The target is a rhodanese domain-containing protein from Erysipelotrichaceae.

Target sequence: MQKQKFDTDQKVELARKNGIDLIDVRDQEEYEKEHIPGAINIRWTEIQNHEVKPGSYLYCNSGRKSEIARQTLAKKNIQTENIGGVHFYSGKLTNESNH

Starting antibody Fv, with heavy (HC) and light (LC) chains each numbered sequentially: VH: EVQLQQSGPELVKPGASVKMSCKASGYTFTRSEIHWVKQKPGQGLEWIGYIDISSGSTKYNEKFKGKATLTSDKSSSTAYMELSSLTSEDSAVYYCAREFPYAYWGQGTLVTVSA VL: DIVMTQSPATLSVTPGDRVSLSCRASQSILKILHWYRQKSHESPRLLIKYATESVSGIPSRFSGSGSGSDFTLSINSVEPEDVGVYYCQNGYQEPDTFGSGTKLEIK

The predicted pose of the binder on its target:
Amino acid sequence: MQKQKFDTDQKVELARKNGIDLIDVRDQEEYEKEHIPGAINIRWTEIQNHEVKPGSYLYCNSGRKSEIARQTLAKKNIQTENIGGVHFYSGKLTNESNH
Amino acid sequence: EVQLQQSGPELVKPGASVKMSCKASGYTFTRSEIHWVKQKPGQGLEWIGYIDISSGSTKYNEKFKGKATLTSDKSSSTAYMELSSLTSEDSAVYYCAREFPYAYWGQGTLVTVSA
Amino acid sequence: DIVMTQSPATLSVTPGDRVSLSCRASQSILKILHWYRQKSHESPRLLIKYATESVSGIPSRFSGSGSGSDFTLSINSVEPEDVGVYYCQNGYQEPDTFGSGTKLEIK
């Protein structure tokens, strides 16, 4: 079994257990179609314009856009973690709002 | 082993269309993006766009909107690019590549547009 | 679109030389910059990702530096097999533009 680049499953579970904000940085249309339960959507191109809690977990499809978001926030001295994305997530996805 | 096998060279006439393929193996195709890159003979690389296989979402370089159409077939693990209204400016090698940044590239498909 | 400017266009070197290839972005792209080498009649090959990160299977003589808008690929001892064209690529903002390339030749 090939080891994965990210351990998205484990990080999502940690976010649930510890109340860590889980941020989907994909386009709104992708988020609305399906996303990781509990995630809120803040598009990676807009991330600098939102209040993002230090220690938040960021994800996209592959980790690519979430890495851009992470570095954007880091330049503002807001430390976050890129946890990968949907490509590395084995849990059920939802199309429901993050209520 | 990850492999991207592209379809063979195409010799086509101006005004026609061509559809080329990129067959993936050695990984979970539906958990990937396939990007396409143009290279005219003796020239540099030009990004065309990508398709995310799981969602079907596409993004295009504005220069290629209306020229290129990206699709995929999950059941055959194959991504496709169709080029329409061909001109001599479309003569190039076209590469597919997996995930950004591109650790895996296809071997390229040569398209020659000749009257 | 972000313009990626590479210099020099051509670099002629002797095996064993230390060389540096420059890539400049028209605006800050943080460290979202990737380097490729394309040998004659081959597909491009990823050398360095995110400006400075090594890639599995790439010789350690290749290294990258820079952040923001100025980036450098260094080859600390050029080998004959390093002949080819080197491209940088913006990954920060679509379109994911490439530089025009630096052709590395052996004297």
């Amino acid at each position: 079994m090939q080891k994965q680049k990210f351990d998205t499953d484990q990080k999502v579970e940690l976010a649930r257990k510890n109340g860590i904000d889980l941020i989907d940085v994909r386009d709104q249309e992708e988020y609305e179609k399906e996303h990781i339960p509990g995630a809120i959507n803040i598009r990676w191109t807009e991330i600098q314009n939102h209040e993002v809690k230090p220690g938040s977990y960021l994800y996209c499809n592959s980790g690519r856009k979430s890495e851009i978001a992470r570095q954007t926030l880091a330049k503002k001295n807001i430390q976050t973690e890129n946890i990968g994305g949907v490509h590395f997530y084995s849990g059920k996805l939802t199309n429901e709002s993050n209520h | 082993e990850v492999q991207l096998q592209q379809s063979g060279p195409e010799l086509v006439k101006p005004g026609a269309s061509v559809k080329m393929s990129c067959k993936a193996s050695g990984y979970t195709f539906t958990r990937s993006e396939i990007h396409w890159v143009k290279q005219k003979p003796g020239q540099g690389l030009e990004w065309i766009g990508y398709i995310d296989i799981s969602s079907g979402s596409t993004k295009y370089n504005e220069k290629f909107k209306g020229k290129a159409t990206l699709t995929s077939d999950k059941s055959s693990s194959t991504a496709y690019m169709e080029l329409s209204s061909l001109t001599s400016e479309d003569s190039a090698v076209y590469y597919c590549a997996r995930e950004f940044p591109y650790a895996y590239w296809g071997q390229g498909t040569l398209v020659t547009v000749s009257a | 679109d972000i313009v990626m400017t590479q210099s020099p266009a051509t670099l002629s070197v002797t095996p064993g030389d230390r060389v540096s290839l420059s890539c400049r972005a028209s605006q800050s792209i943080l460290k979202i910059l990737h380097w490729y080498r394309q040998k004659s009649h081959e597909s491009p090959r990823l050398l360095i990702k995110y400006a400075t990160e090594s890639v599995s299977g790439i010789p350690s003589r290749f290294s990258g530096s820079g952040s923001g808008s100025d980036f450098t690929l260094s080859i600390n001892s050029v080998e004959p097999e390093d002949v080819g064209v080197y491209y940088c690529q913006n990954g920060y903002q679509e379109p994911d533009t490439f530089g025009s390339g630096t052709k590395l030749e052996i004297k």

All structures and binding outcomes here are computational predictions, not experimental measurements.

## Candidate 1

Does changing HC Asp52 to Gly and LC Leu30 to Ile make this binder stickier to the target?

No, it is predicted to be far less sticky. In the starting design, HC Asp52 hydrogen-bonds to target His87 and LC Leu30 rests against target Gln71. The candidate has no reliable pose, but glycine cannot supply that side-chain hydrogen bond, a plausible cost.

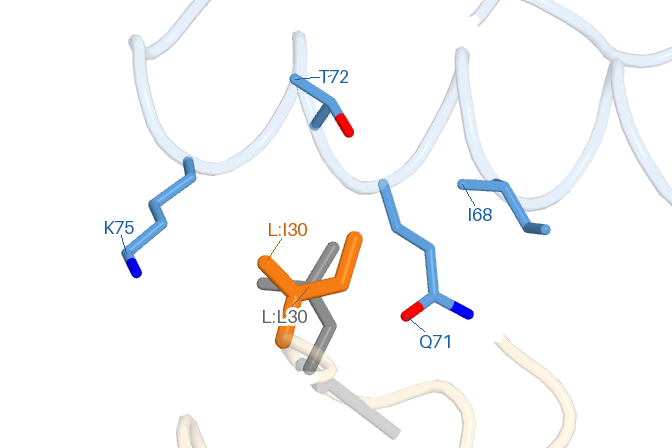
LC Leu30 to Ile near target Gln71 and Lys75, with the old side chain gray, the new one orange and target residues blue. Dashes in these pictures mark polar contacts in a single prediction; the text counts only contacts that most of the models share.

## Candidate 2

Would one anticipate weaker binding with HC Arg31 to Leu and HC Glu99 to Thr?

Yes, much weaker binding is predicted. HC Leu31 still lies against target His87 but loses arginine's hydrogen bond to its backbone, while HC Thr99 gives up light contact with target Ser62 and His87. New packing by HC Phe100 and Pro101 apparently cannot compensate.

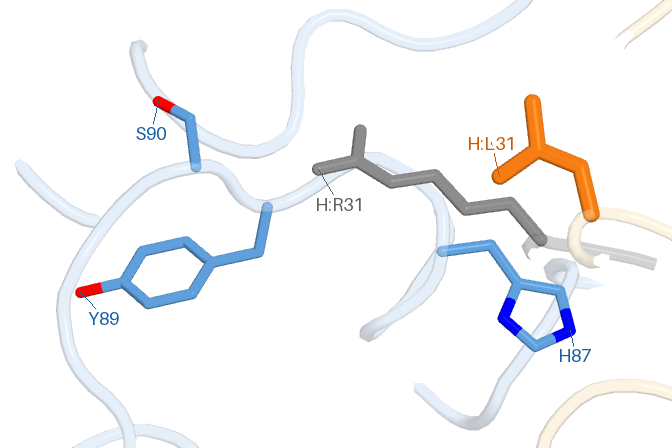
HC Arg31 to Leu beside target His87, Tyr89 and Ser90.

## Candidate 3

With LC Leu30 to Met and LC Tyr50 to Val, does the binder become less sticky?

Yes, far less sticky in the prediction. LC Leu30 and Tyr50 originally meet target Gln71 and Glu67, respectively. Valine may be too short to replace the ring, though no dependable pose is available to check.

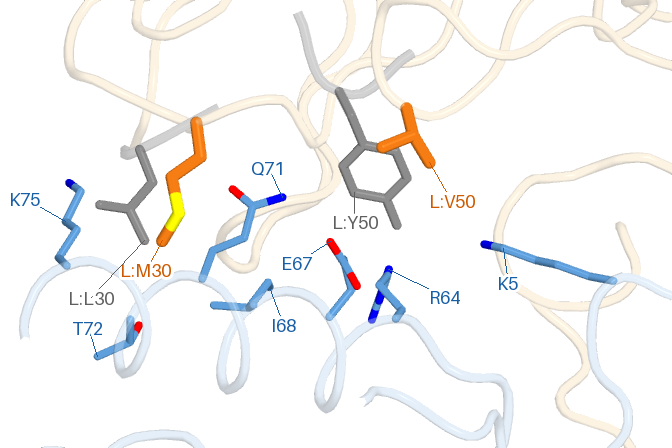
LC Leu30 to Met and Tyr50 to Val, with target Glu67, Ile68 and Gln71.

## Candidate 4

Do HC Arg31 to Tyr and HC Phe100 to Arg raise, lower or preserve binding?

They lower predicted binding sharply, leaving the pose uncertain. The changes remove the arginine that bonds to target His87's backbone and put a positive charge where HC Phe100 lay against target Arg64, so repulsion may contribute.

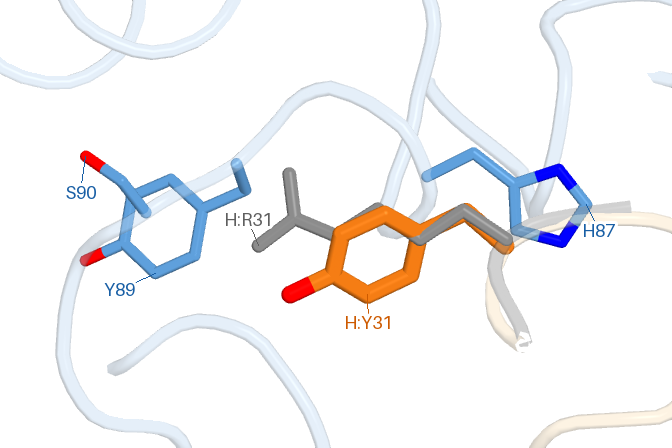
HC Arg31 to Tyr, overlaid on the earlier pose, near target His87 and Tyr89.

## Candidate 5

Does changing HC Phe100 to Gly and HC Tyr102 to Asp make the binder stickier?

Yes, it is predicted to be stickier, and this becomes the best design so far. Neither new residue holds a steady target contact. HC Phe100's packing against target Arg64 disappears, but HC Glu99 now lies there, and HC Ser55 hydrogen-bonds to target Glu30. Removing bulk may let the loop settle differently.

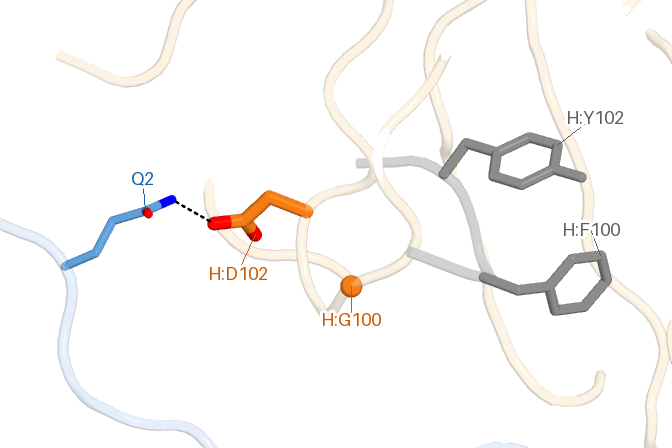
HC Phe100 to Gly and Tyr102 to Asp, with target Gln2 and the old binder overlaid on the new pose.

## Candidate 6

Would HC Glu33 to Asn with HC His35 to Phe be expected to bind less well than the best design so far?

Yes, weaker binding is expected. Neutral HC Asn33 loses the salt bridge to target Arg64, and HC Phe35 no longer grazes that residue. HC Glu99 picks up the bridge, but other losses, including HC Asp52's hydrogen bond to target His87, may outweigh this.

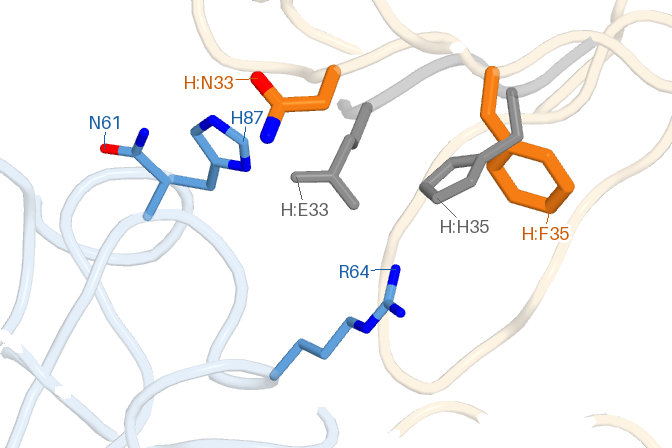
HC Glu33 to Asn and His35 to Phe, with target Asn61, Arg64 and His87.

## Candidate 7

With HC Tyr50 to Thr and LC Ile32 to Leu, does the binder become less sticky?

Yes, it is modelled as far less sticky. HC Thr50 loses faint contact with target Arg64 and Lys65, and LC Leu32 keeps target Ile68 but loses Gln71. HC Glu33's salt bridge also goes, suggesting that these changes in shape unsettle neighboring contacts.

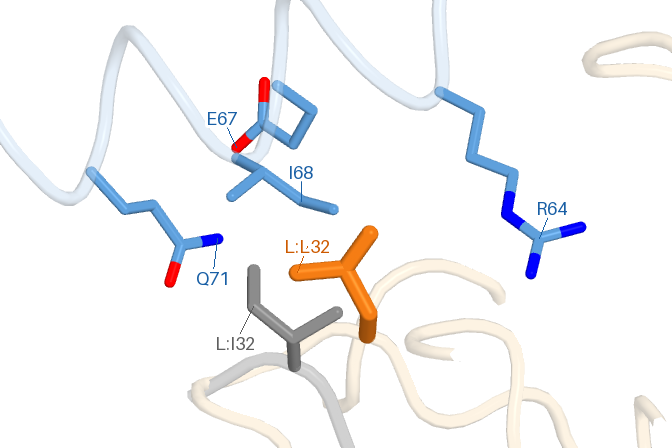
LC Ile32 to Leu among target Glu67, Ile68 and Gln71.

## Candidate 8

Do HC Asp102 to Leu and LC Gly91 to Tyr raise, lower or preserve binding?

They lower computed binding. HC position 102 still has no steady contact. Where glycine only brushed target Ile68, LC Tyr91 packs against target Arg64 and forms a backbone hydrogen bond with it. However, the pose shifts, and the links from HC Glu33, Asp52 and Ser55 to target Arg64, Asn61 and Glu30, respectively, are lost.

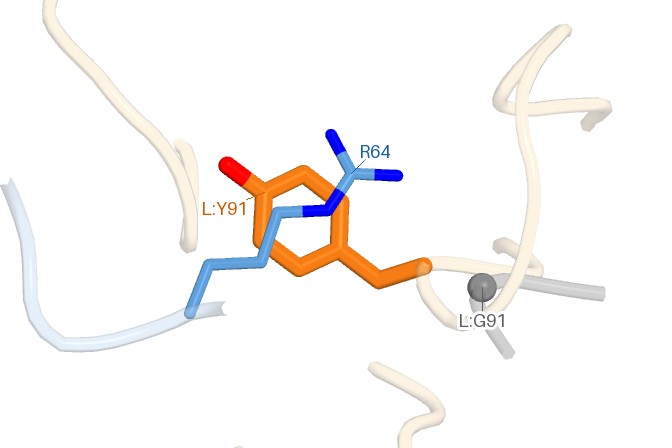
LC Gly91 to Tyr beside target Arg64.

## Candidate 9

Does changing HC Ser57 to Ile and LC Leu30 to Arg make the binder stickier?

No, the prediction is far less sticky, with no trustworthy pose. HC Ser57 sat against target Glu30, and LC Leu30 against target Gln71. A greasy group beside the acid, or an arginine near target Lys75, could be unfavorable.

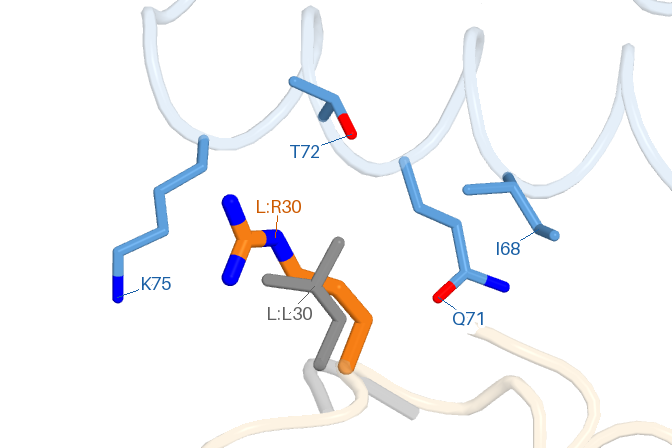
LC Leu30 to Arg near target Gln71, Thr72 and Lys75.

## Candidate 10

Would one anticipate weaker binding with HC Ser54 to Val and HC Arg98 to Gly?

Yes, far weaker binding is predicted, without a reliable pose. HC Ser54 only skimmed target Asn61 and His87, and HC Arg98 had no stable target contact, so the contacts do not explain this result.

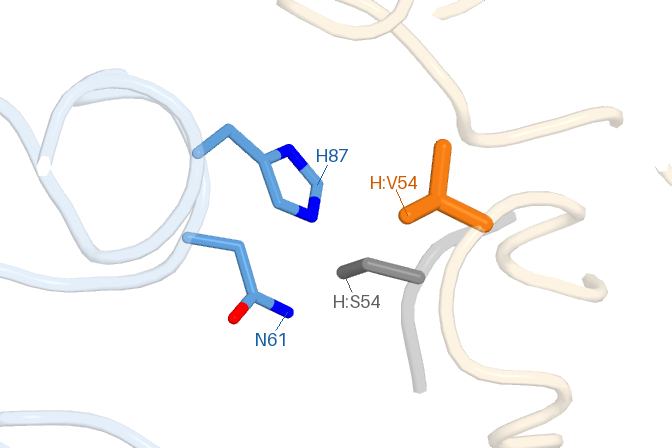
HC Ser54 to Val near target Asn61 and His87.

## Candidate 11

With HC Glu33 to Asp and HC Asp102 to Tyr, does the binder become less sticky?

Yes, it is computed to be much less sticky. HC Asp33 rests on target His87 instead of bridging to Arg64, perhaps because it is shorter. The restored HC Tyr102 only grazes target Arg64. New hydrogen bonds form elsewhere, but HC Asp52 loses its bond to target His87, and HC Lys59 approaches the like-charged target Lys65.

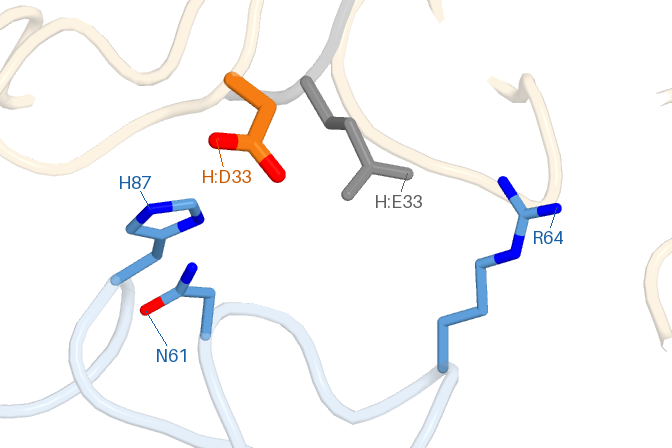
HC Glu33 to Asp with target Asn61, Arg64 and His87.

## Candidate 12

Do HC Arg31 to Tyr and LC Tyr50 to Met raise, lower or preserve binding?

They greatly lower predicted binding, and the new contacts are uncertain. The arginine bonded to target His87's backbone and the ring against target Glu67 are removed together, so either could be responsible.

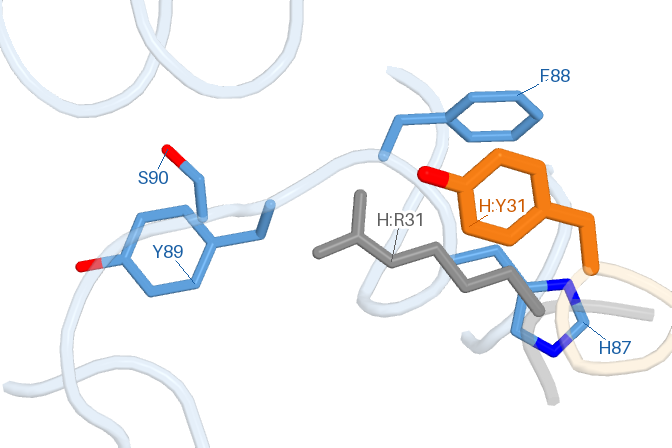
HC Arg31 to Tyr beside target His87, Phe88 and Tyr89.

## Candidate 13

Does changing HC Ser57 to Asn and HC Glu99 to Tyr make the binder stickier?

No, it is predicted to be less sticky. HC Glu99 hydrogen-bonded to target Ser62 and lay against Arg64, whereas tyrosine merely brushes that arginine. HC Asn57 also loosens contact with target Glu30. An acid probably suits the positive arginine better than a ring does.

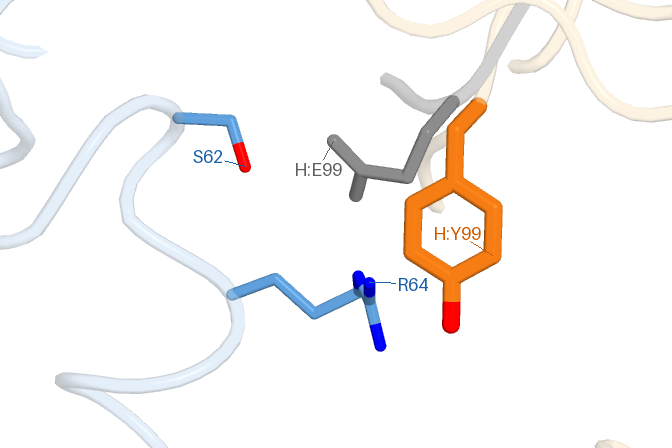
HC Glu99 to Tyr near target Ser62 and Arg64.

## Candidate 14

Would one anticipate weaker binding with HC Ser54 to Gly and LC Lys31 to Glu?

No, better binding is predicted, and both changes carry forward. HC Gly54 sheds slight contact with target Asn61 and His87, while LC Glu31 keeps the backbone hydrogen bond to target Gln71. These contacts leave the gain unexplained, though a negative charge may suit the target helix bearing Lys75.

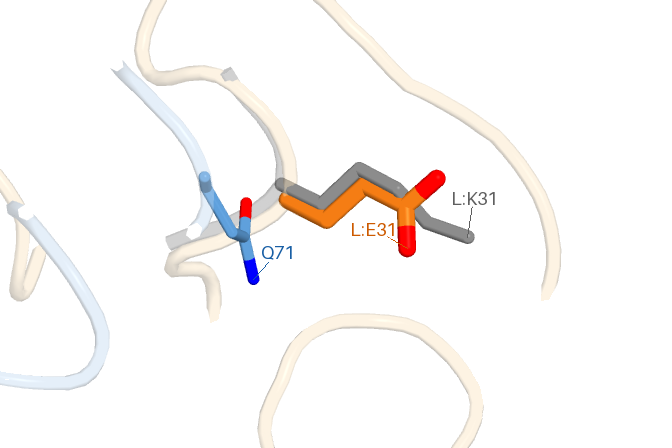
LC Lys31 to Glu beside target Gln71.

## Candidate 15

With HC Glu33 to Tyr and HC Asp52 to Tyr, does the binder become less sticky?

Yes, far less sticky by prediction, with no dependable pose. HC Glu33 bridged to target Arg64, and HC Asp52 hydrogen-bonded to target Asn61 and His87. Bulky neutral rings probably fit this polar patch poorly.

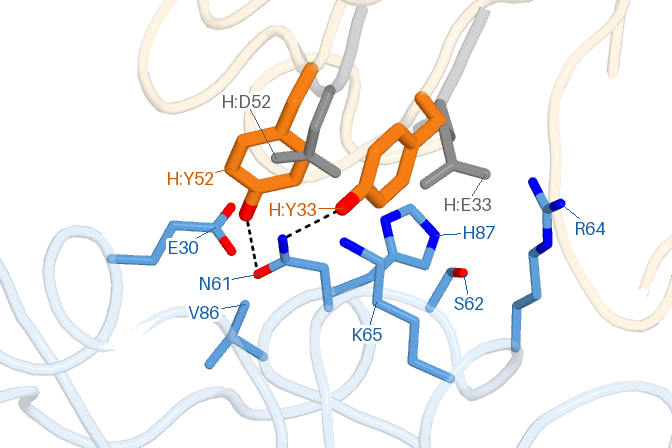
HC Glu33 to Tyr and Asp52 to Tyr, with target Asn61, Arg64 and His87.

## Candidate 16

Do HC Asp52 to Glu and LC Gly91 to Leu raise, lower or preserve binding?

They raise predicted binding, giving the new best design so far. HC Glu52 still packs against target Asn61, though without a hydrogen bond there, keeps the bond to target His87, and escapes the like charge of target Glu30. LC Leu91 adds packing against target Arg64. The pose shifts, HC Tyr50 and Ser55 lose hydrogen bonds, and HC Glu99 takes over HC Glu33's salt bridge. Either change could drive the gain.

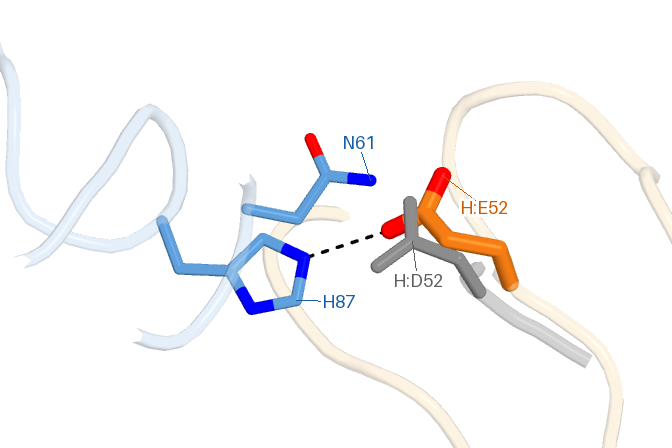
HC Asp52 to Glu beside target Asn61 and His87.

## Candidate 17

Does changing HC Glu33 to Val and LC Ser56 to Arg make the binder stickier?

No, it is modelled as less sticky. HC Val33 trades a faint touch on target His87 for packing against Asn61, while LC Arg56 leaves target Gln2 and hardly reaches Gln4. Despite added packing elsewhere, HC Glu52 loses its hydrogen bond to target His87, a possible cause.

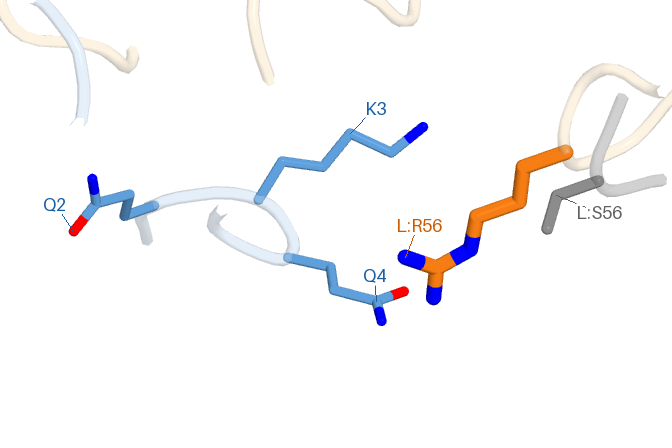
LC Ser56 to Arg near target Gln2, Lys3 and Gln4.

## What the predictions favor

Candidate 16 is the best overall and is predicted to bind far better than the start. It carries HC Asp52 to Glu, Ser54 to Gly, Phe100 to Gly and Tyr102 to Asp, plus LC Lys31 to Glu and Gly91 to Leu.

Final sequence: VH: EVQLQQSGPELVKPGASVKMSCKASGYTFTRSEIHWVKQKPGQGLEWIGYIEIGSGSTKYNEKFKGKATLTSDKSSSTAYMELSSLTSEDSAVYYCAREGPDAYWGQGTLVTVSA VL: DIVMTQSPATLSVTPGDRVSLSCRASQSILEILHWYRQKSHESPRLLIKYATESVSGIPSRFSGSGSGSDFTLSINSVEPEDVGVYYCQNLYQEPDTFGSGTKLEIK

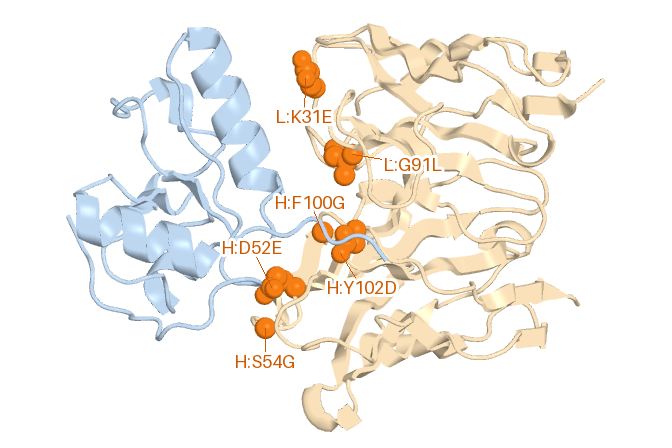
The final complex, with the target pale blue, the binder pale orange and side chains that differ from the start as orange spheres.

Because the changes come in pairs, preferences at single positions are inferences. The predictions favor surrounding target Arg64 with acids, HC Glu99 and LC Asp96, and with aliphatic packing from LC Leu91. Around target His87, they favor a hydrogen-bonding acid at HC 52 and arginine at HC 31, which lies against the histidine and, in the final pose, bonds to the backbone of target Val86 and Tyr89.

Along the target helix from Glu67 to Lys75, they favor keeping the hydrophobic and aromatic LC Leu30, Ile32, Tyr50 and Tyr92. Glycine at HC 54 and 100 and acids at HC 102 and LC 31 accompany the gains.

The predictions argue against replacing the HC acids at 33, 52 or 99 with rings, adding arginine at HC 100 or LC 30, and disturbing the hydrogen bond from HC 52 to target His87.